A protein tyrosine phosphatase poses a mixed chemical problem for a binder. The site considered here, on a bacterial enzyme, was built largely from loops, where aromatic side chains that favor burial lay among charged groups and backbone atoms that need polar partners once water is displaced.

The target had this sequence: MHSPYGILFVCLGNLCRSPLAEGLFRAQLEEDESLRARLLVDSCGTGEWHVGKPPHIESQNVARSFGIDISAQRARRLSSEDTKDFSLFIAMDRANKNDIQSMLGEGIKVHCLREFDPERSPSDRDALDVPDPYFGAVDGFKEVAIIINRSIEPLLEHIRQELAE

The starting design, a helical minibinder of 67 residues, had this one: QEFTEESIDRFLANFPDISPELRREVRENLRAEIAEVNALPDDDRRRALSVLGEQTYVSVWDAMQAQ

Co-folded model of the target and the binder:
């Protein structure tokens, strides 16, 4: 049997953005059972001081408002072993992308999630980043979830195209 | 400028049950750290704030769970 197509969402700590991205991605897959059966989905962080922690409480709250429960996720660090199971690495921001490439090499298929954001201005490189909500404005976690959620369907279409080839 | 007492207040709002003593300690620590971060160039500042936010959140979360 062949391994599934692995997708790994990556941020700094695996507490706020990438757990939420994993959860929202899984939720959208519920409507496509055959695709879901072919995918391996996970998230991790580039830092290690958070390993074993659950997602940020506000990320859990925001996920719950979308009807999903991410509370069972636990932070883990990106490892060179992840290249064995994961074919596509999705960075939450440009710094995460740089970290993935530094840790795993330049041959890794890596995209910033917001490359798939239909509302992103293509000429604004800062718009490639999903903002980190720790010190942000009011409703920062909700804004993060909205950005992530709207980026997922174009990402799924990209994946469908890769699987059809 | 953009990372001020209001920013610290928003961060602390994530911990409504924090003790007054721990809240004071976290605020004092964040004041000192944010002052250093605000002095950085924009790209360096954004990453430094992300690291500070995540490290502080985990430290506070651990302190509150250990009670």

All structures were computed, and each effect reflects a prediction model's rating of the interface rather than a measurement. Every variant was made from the best design so far, the incumbent, and compared with it.

The starting design could not be placed reliably on the target, so its contacts were unknown. The first variant, Leu52Gly+Tyr57Asp, removed two bulky side chains from the binder's third helix. It scored below the incumbent and also lacked a dependable placement. Glycine and aspartate are poor helix formers, which may have contributed.

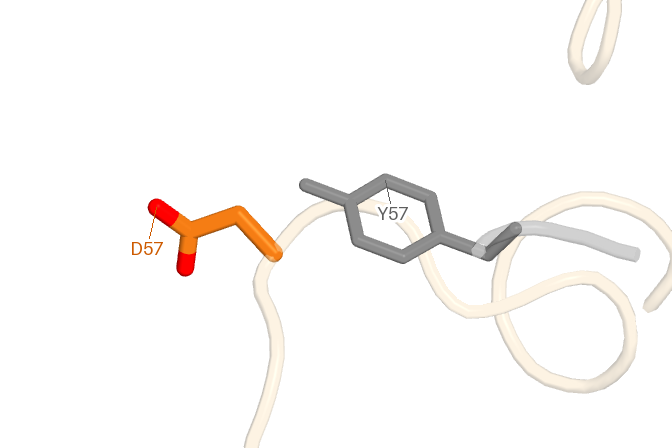
Tyr57Asp is shown with the old binder laid onto the new pose, the old side chain gray and the new orange, and no target residue (otherwise blue) near enough to draw. The close-ups each come from a single predicted structure, whose polar contacts are dashed; the discussion ignores those that don't recur across predictions.

Leu49Arg+Glu54Thr added a positive charge to the same helix and removed a negative one. Predicted affinity was lower, and no trustworthy contacts were available to explain why.

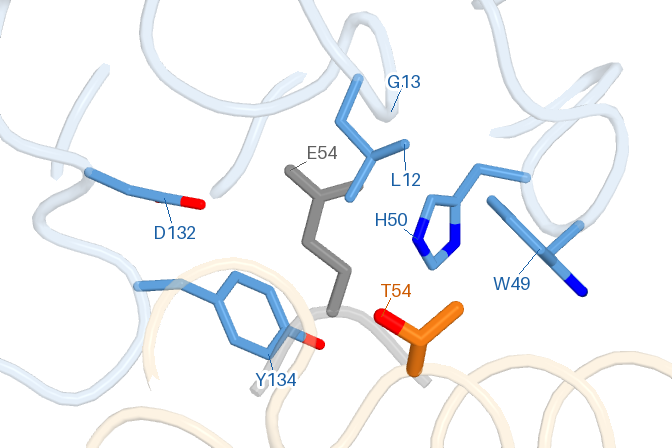
Glu54Thr is shown among target residues including Leu12, Trp49, Asp132 and Tyr134.

Ile34Ser+Glu54Lys paired a small polar residue in the second helix with a charge reversal in the third. This variant was predicted to bind more weakly. Its position remained uncertain, and either replacement could have been responsible.

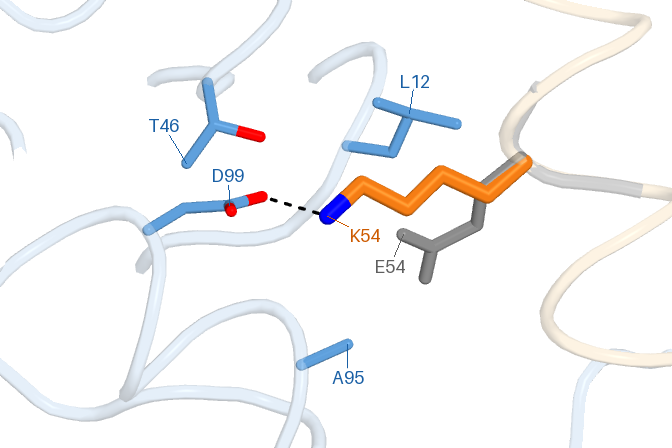
Glu54Lys appears with target Leu12, Thr46, Ala95 and Asp99, the old binder laid onto the new pose.

Val51Ala+Tyr57Gly cut back two side chains on the third helix. The predicted effect was negative, again without a settled binding mode. A loss of nonpolar surface was one possible cause.

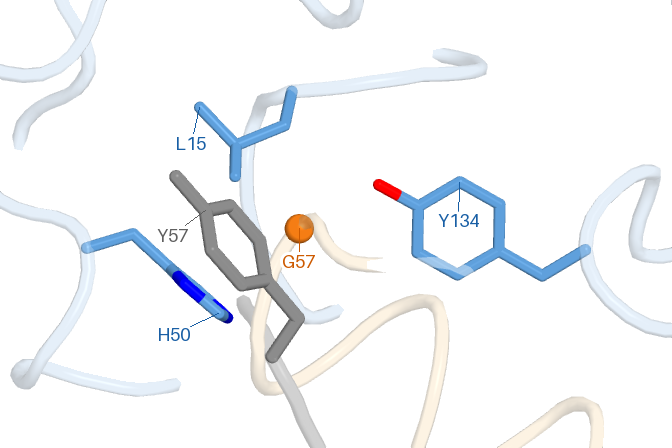
Tyr57Gly appears with target Leu15, His50 and Tyr134, the old binder laid onto the new pose.

Arg47Ser+Tyr57Gly combined the same glycine with the removal of a positive charge earlier in that helix. It too was expected to be a weaker binder and could not be placed reliably. The recurring loss of binder Tyr57 was suggestive, although that change had not been tested alone.

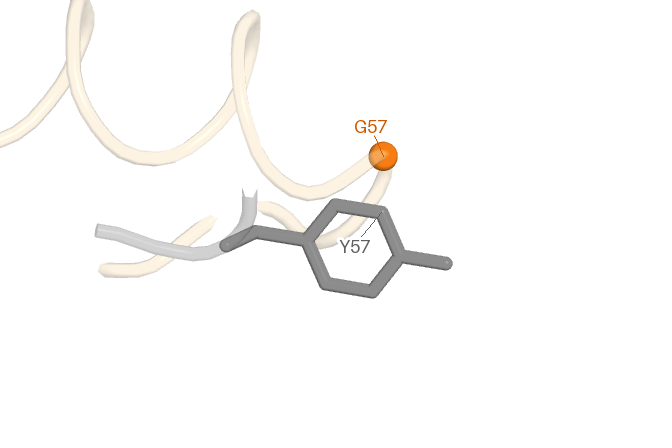
Tyr57Gly is shown with the old binder laid onto the new pose and no target residue near enough to draw.

Leu49Tyr+Glu54Lys introduced an aromatic ring into the third helix and repeated the charge reversal. It scored below the incumbent, with its orientation unresolved. Every variant lacking binder Glu54 had now fallen short, hinting that the acid was useful.

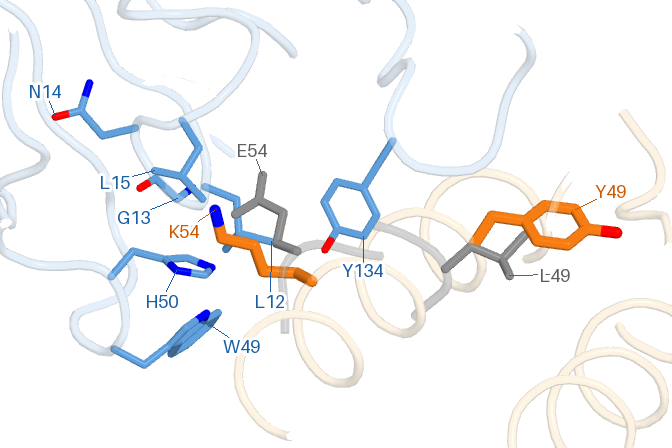
Leu49Tyr+Glu54Lys is shown with target residues including Leu12, Gly13, Trp49 and Tyr134.

Ser7Tyr put a large aromatic side chain in place of a small one on the first helix. Predicted affinity fell. Crowding was a plausible reason, but the modelled complex was too uncertain to establish it.

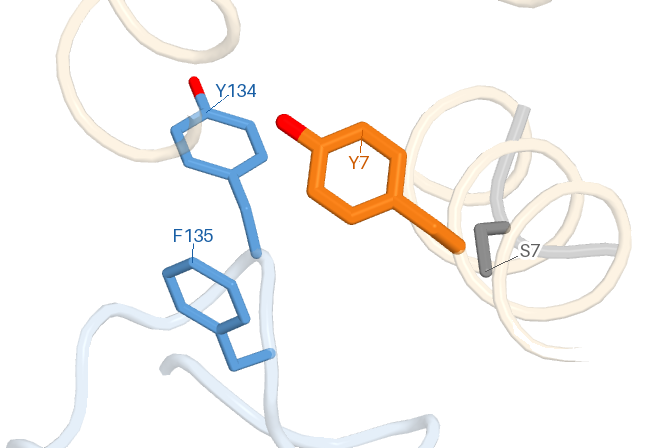
Ser7Tyr is shown beside target Tyr134 and Phe135.

Gly53Tyr+Tyr57Leu effectively moved a tyrosine one turn back along the third helix. The variant was predicted to bind more weakly, and it offered no reliable geometry from which to infer a cause.

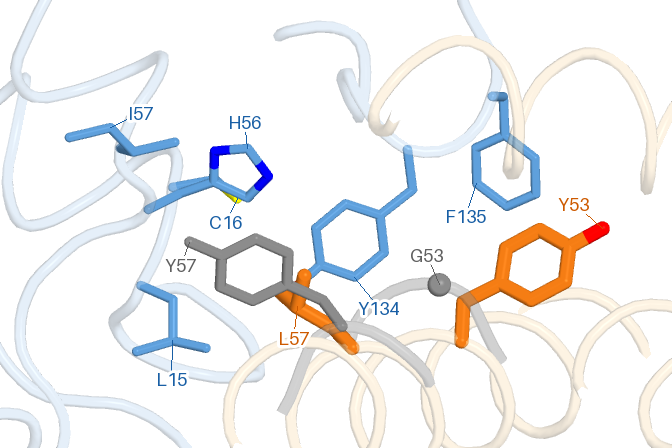
Gly53Tyr+Tyr57Leu is shown with target residues including Leu15, His56, Tyr134 and Phe135.

Leu52Ala shortened a nonpolar side chain on the third helix while keeping a good helix former. Predicted affinity was essentially unchanged and the placement still unclear, so the starting design remained the incumbent.

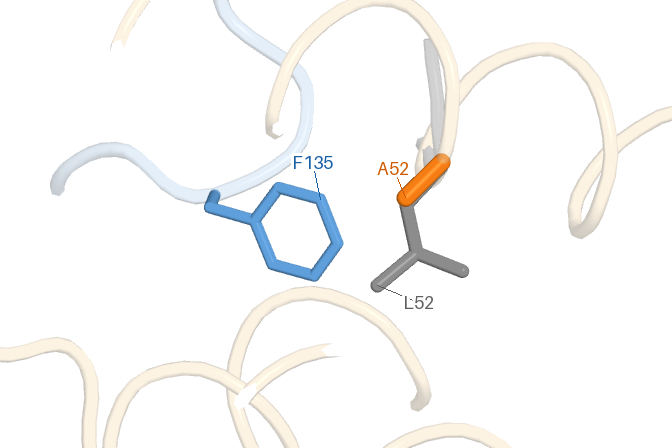
Leu52Ala is shown beside target Phe135.

Asn14Gln+Arg46Lys lengthened an amide side chain on the first helix and exchanged one cation for another on the third. Neither old residue had assignable contacts. The variant was predicted to bind far more tightly and became the incumbent.

The binder now took up a well-defined position. Its Gln14 hydrogen-bonded to target His56 and to the backbone of target Tyr134, while resting against target His56 and Phe141. Its Lys46 formed a salt bridge with target Asp129, despite the nearby positive charge of target Arg94. Glutamine's extra methylene may have brought the amide within reach of its partners, but the two contributions could not be separated.

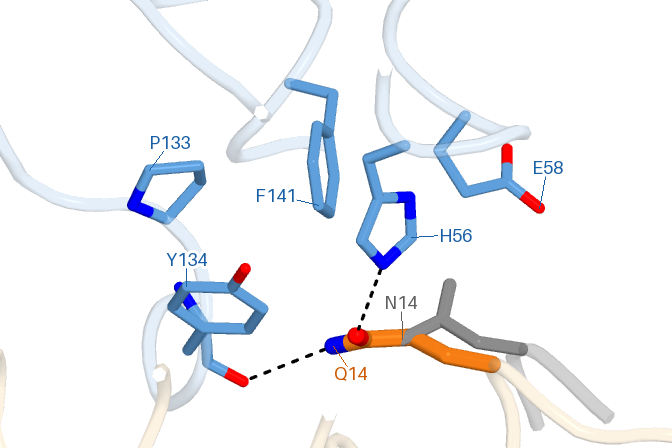
Asn14Gln is shown with target His56, Glu58, Pro133, Tyr134 and Phe141.

Tyr57Phe removed only the hydroxyl from a third-helix ring that lay against target Leu15, His56 and Tyr134. Predicted affinity was far lower, and the defined binding mode disappeared. The contacts did not explain so large a loss, since no hydrogen bond from this hydroxyl to the target had been identified. Even a conservative replacement could thus upset the prediction.

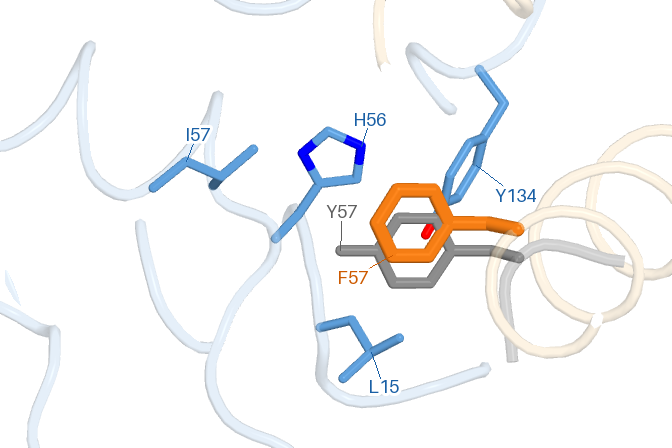
Tyr57Phe is shown with target Leu15, His56, Ile57 and Tyr134.

Arg10Lys+Leu30Ile altered the first and second helices. Binder Arg10 had hydrogen-bonded to the backbone of target Gly136 and lain along target Gly136, Ala137 and Val138, while binder Leu30 had pressed on target Phe135. The variant scored far below the incumbent. Lys10 kept only the packing against Gly136, and Ile30 scarcely reached Phe135. Binder Ser7 also lost its packing with Phe135, as did binder Gln14 with target His56 and Phe141. The missing hydrogen bond, the altered branching or both may have loosened the first helix's fit.

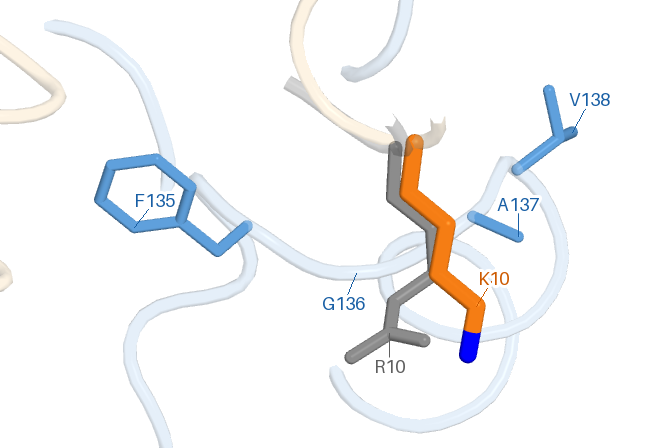
Arg10Lys is shown with target Phe135, Gly136, Ala137 and Val138.

Leu49Glu+Leu52Tyr replaced two third-helix leucines that both contacted target Phe135. The predicted effect was strongly negative, and the binder could no longer be placed with confidence. Burying a carboxylate beside a nonpolar ring is costly, and tyrosine may have been too bulky; either could have accounted for the result.

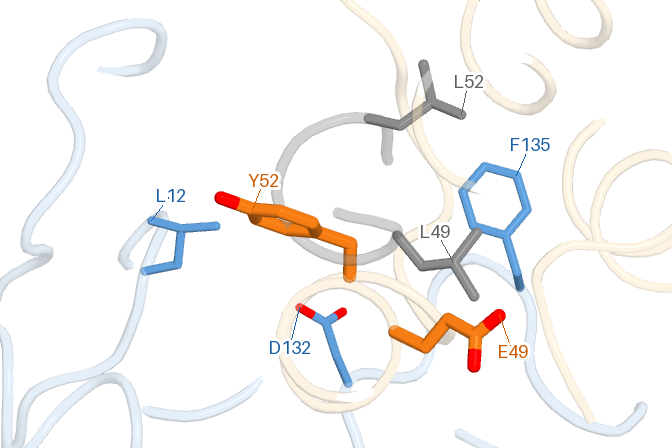
Leu49Glu+Leu52Tyr appears with target Leu12, Asp132 and Phe135, the variant laid onto the earlier design's pose.

Phe3Leu+Arg10Asn changed a binder loop residue that touched target Phe135, together with the arginine that ran along target Gly136 to Val138. This variant was expected to be a stronger binder, and both replacements were carried forward. Leu3 still met Phe135, and Asn10 kept the hydrogen bond to the Gly136 backbone and the contact with Val138, although binder Ser50 stopped packing against target Asp132. Taken with the lysine variant, this suggested that the hydrogen bond mattered more than a positive charge at position 10. The gain itself could have come from either replacement.

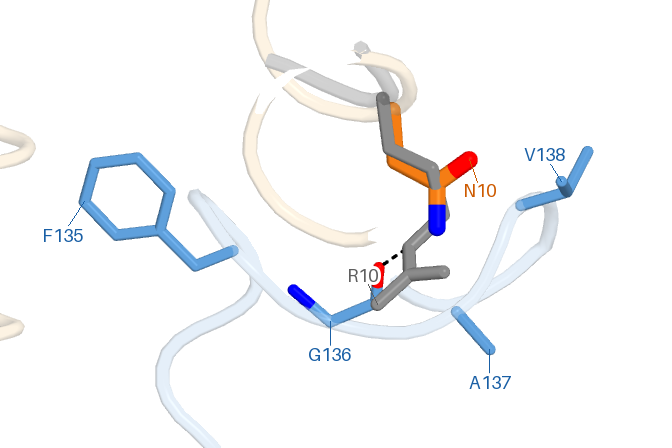
Arg10Asn is shown with target Phe135, Gly136, Ala137 and Val138.

Ser50Gln+Glu54Asp changed adjacent turns of the third helix. Binder Ser50 had hydrogen-bonded to target Asp132. Binder Glu54, close to that same acid, had nestled against target Leu12, Trp49 and Tyr134, hydrogen-bonding to Tyr134 and the backbone of target Gly13. Predicted affinity was about the same, and the incumbent stayed. Gln50 packed against Asp132 and hydrogen-bonded to target Asp93 instead. Asp54 kept its hydrogen bonds and moved clear of Asp132 but lost Trp49, while binder Asn10 lost target Val138. Gains and losses apparently cancelled.

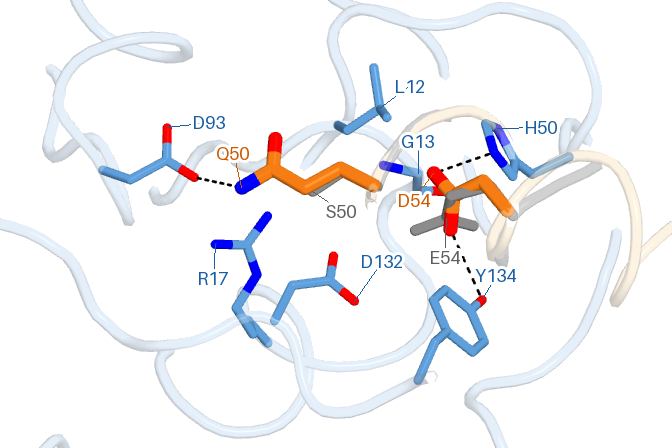
Ser50Gln+Glu54Asp is shown with target residues including Leu12, Gly13, Asp93, Asp132 and Tyr134.

Arg47His replaced a third-helix arginine that formed a salt bridge with target Asp99. The predicted effect was neutral, and the replacement was not kept. His47 merely grazed target Ala95, so the lost bridge had probably contributed little, as is common for ion pairs that compete with water.

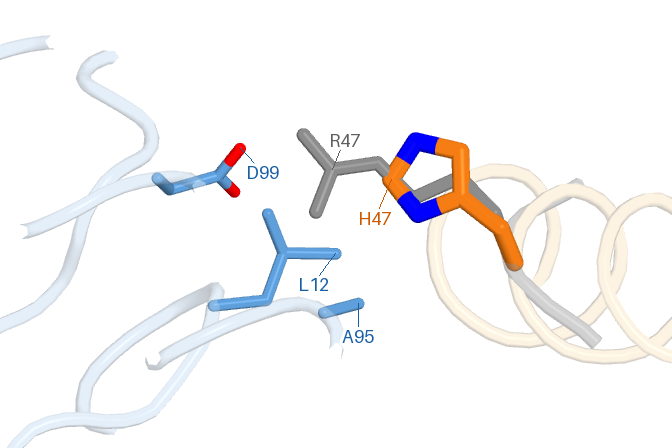
Arg47His is shown with target Leu12, Ala95 and Asp99.

Val58Ala trimmed a third-helix side chain that sat against target Trp49, His50 and Lys53. The variant scored above the incumbent and took its place. Ala58 only brushed Trp49 and His50, and binder Asp62 lost its salt bridge with Lys53. However, binder Tyr57 now reached His50, and binder Lys46 gained a salt bridge with target Asp126. The smaller residue may have let the helix settle more favorably, perhaps helped by alanine's greater helix propensity.

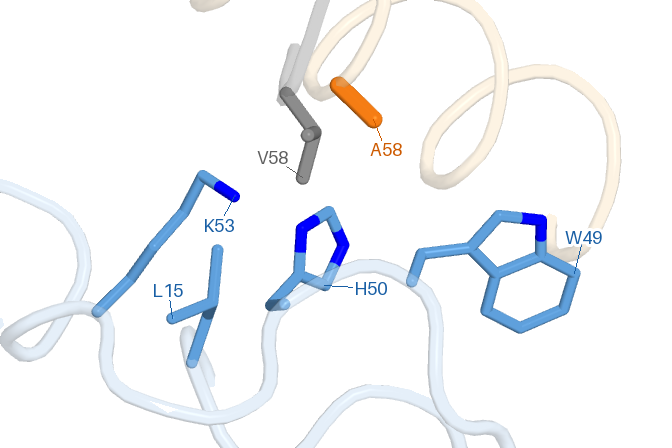
Val58Ala is shown with target Leu15, Trp49, His50 and Lys53.

Asp42Tyr+Leu52Met changed two third-helix residues, the first in marginal contact with target Arg125 and the second against target Phe135. The variant scored about level with the incumbent and was set aside. Tyr42 lay on target Arg125 and Asp126 and hydrogen-bonded to the latter, while Met52 retained Phe135. Binder Lys46 gained packing with Asp126, and binder Asp43 lost both its salt bridge to target Arg94 and its unfavorable proximity to Asp126. One set of contacts seemed to have been traded for another of similar worth.

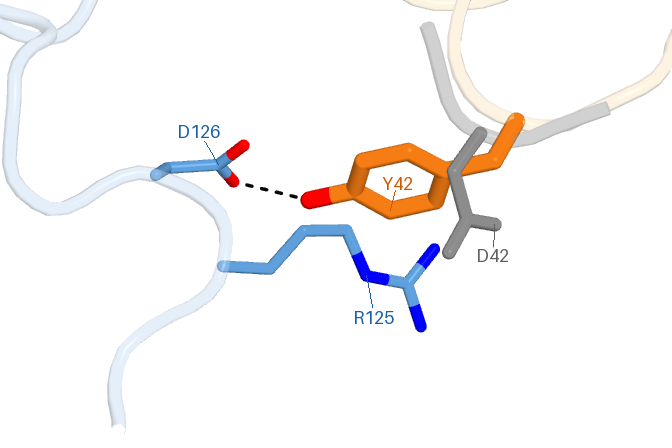
Asp42Tyr is shown beside target Arg125 and Asp126.

Lys46Phe removed the third-helix cation that paired with target Asp126 and Asp129 near target Arg94. Predicted affinity hardly moved, and lysine was retained. Phe46 rested on target Asp93, Asp129 and Pro131, and binder Arg47 gained contact with target Ala95. New packing and relief from repulsion probably offset the lost salt bridges.

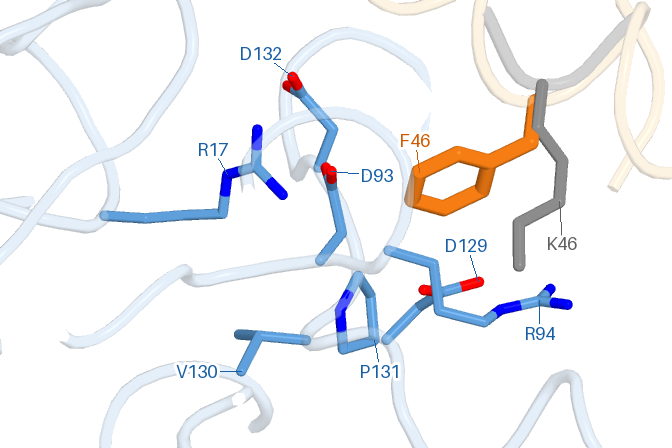
Lys46Phe is shown with target residues including Asp93, Arg94, Asp129 and Pro131.

The best design overall carried Phe3Leu+Arg10Asn+Asn14Gln+Arg46Lys+Val58Ala. It had a confidently modelled interface and was predicted to bind far more tightly than the starting design.

Its sequence was: QELTEESIDNFLAQFPDISPELRREVRENLRAEIAEVNALPDDDRKRALSVLGEQTYASVWDAMQAQ

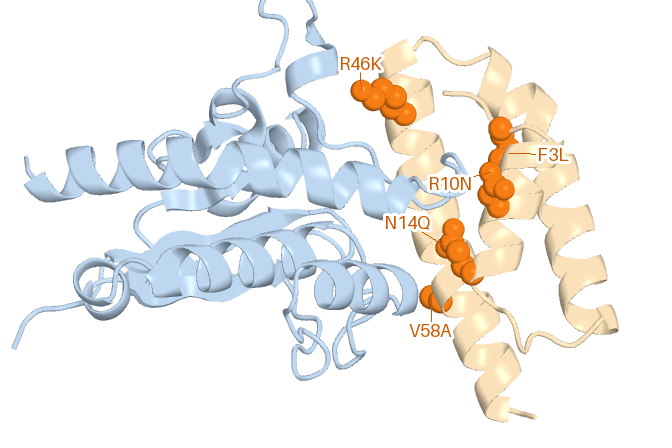
The whole final complex is shown with the target pale blue, the binder pale orange and the side chains that differ from the start as orange spheres.

The predictions favored a binder that surrounded target Phe135 with largely nonpolar side chains: Leu3, Phe11, Leu30, Leu49 and Leu52, with a small Ser7 alongside. They also favored polar groups able to reach the target's backbone, namely binder Asn10 to Gly136, Gln14 to Tyr134, and an acid at position 54 to Gly13. Against the target surface formed by Leu15, Trp49, His50 and His56, they preferred tyrosine at binder position 57 and a small alanine at 58. The charged binder positions 42, 46 and 47 were more forgiving, and none of their salt bridges appeared indispensable.

The clearest choices to avoid were phenylalanine at binder position 57 and, in the starting background, tyrosine at 7. Paired replacements argued less directly against lysine at 10 or 54, isoleucine at 30, a charge at 49 and tyrosine at 52.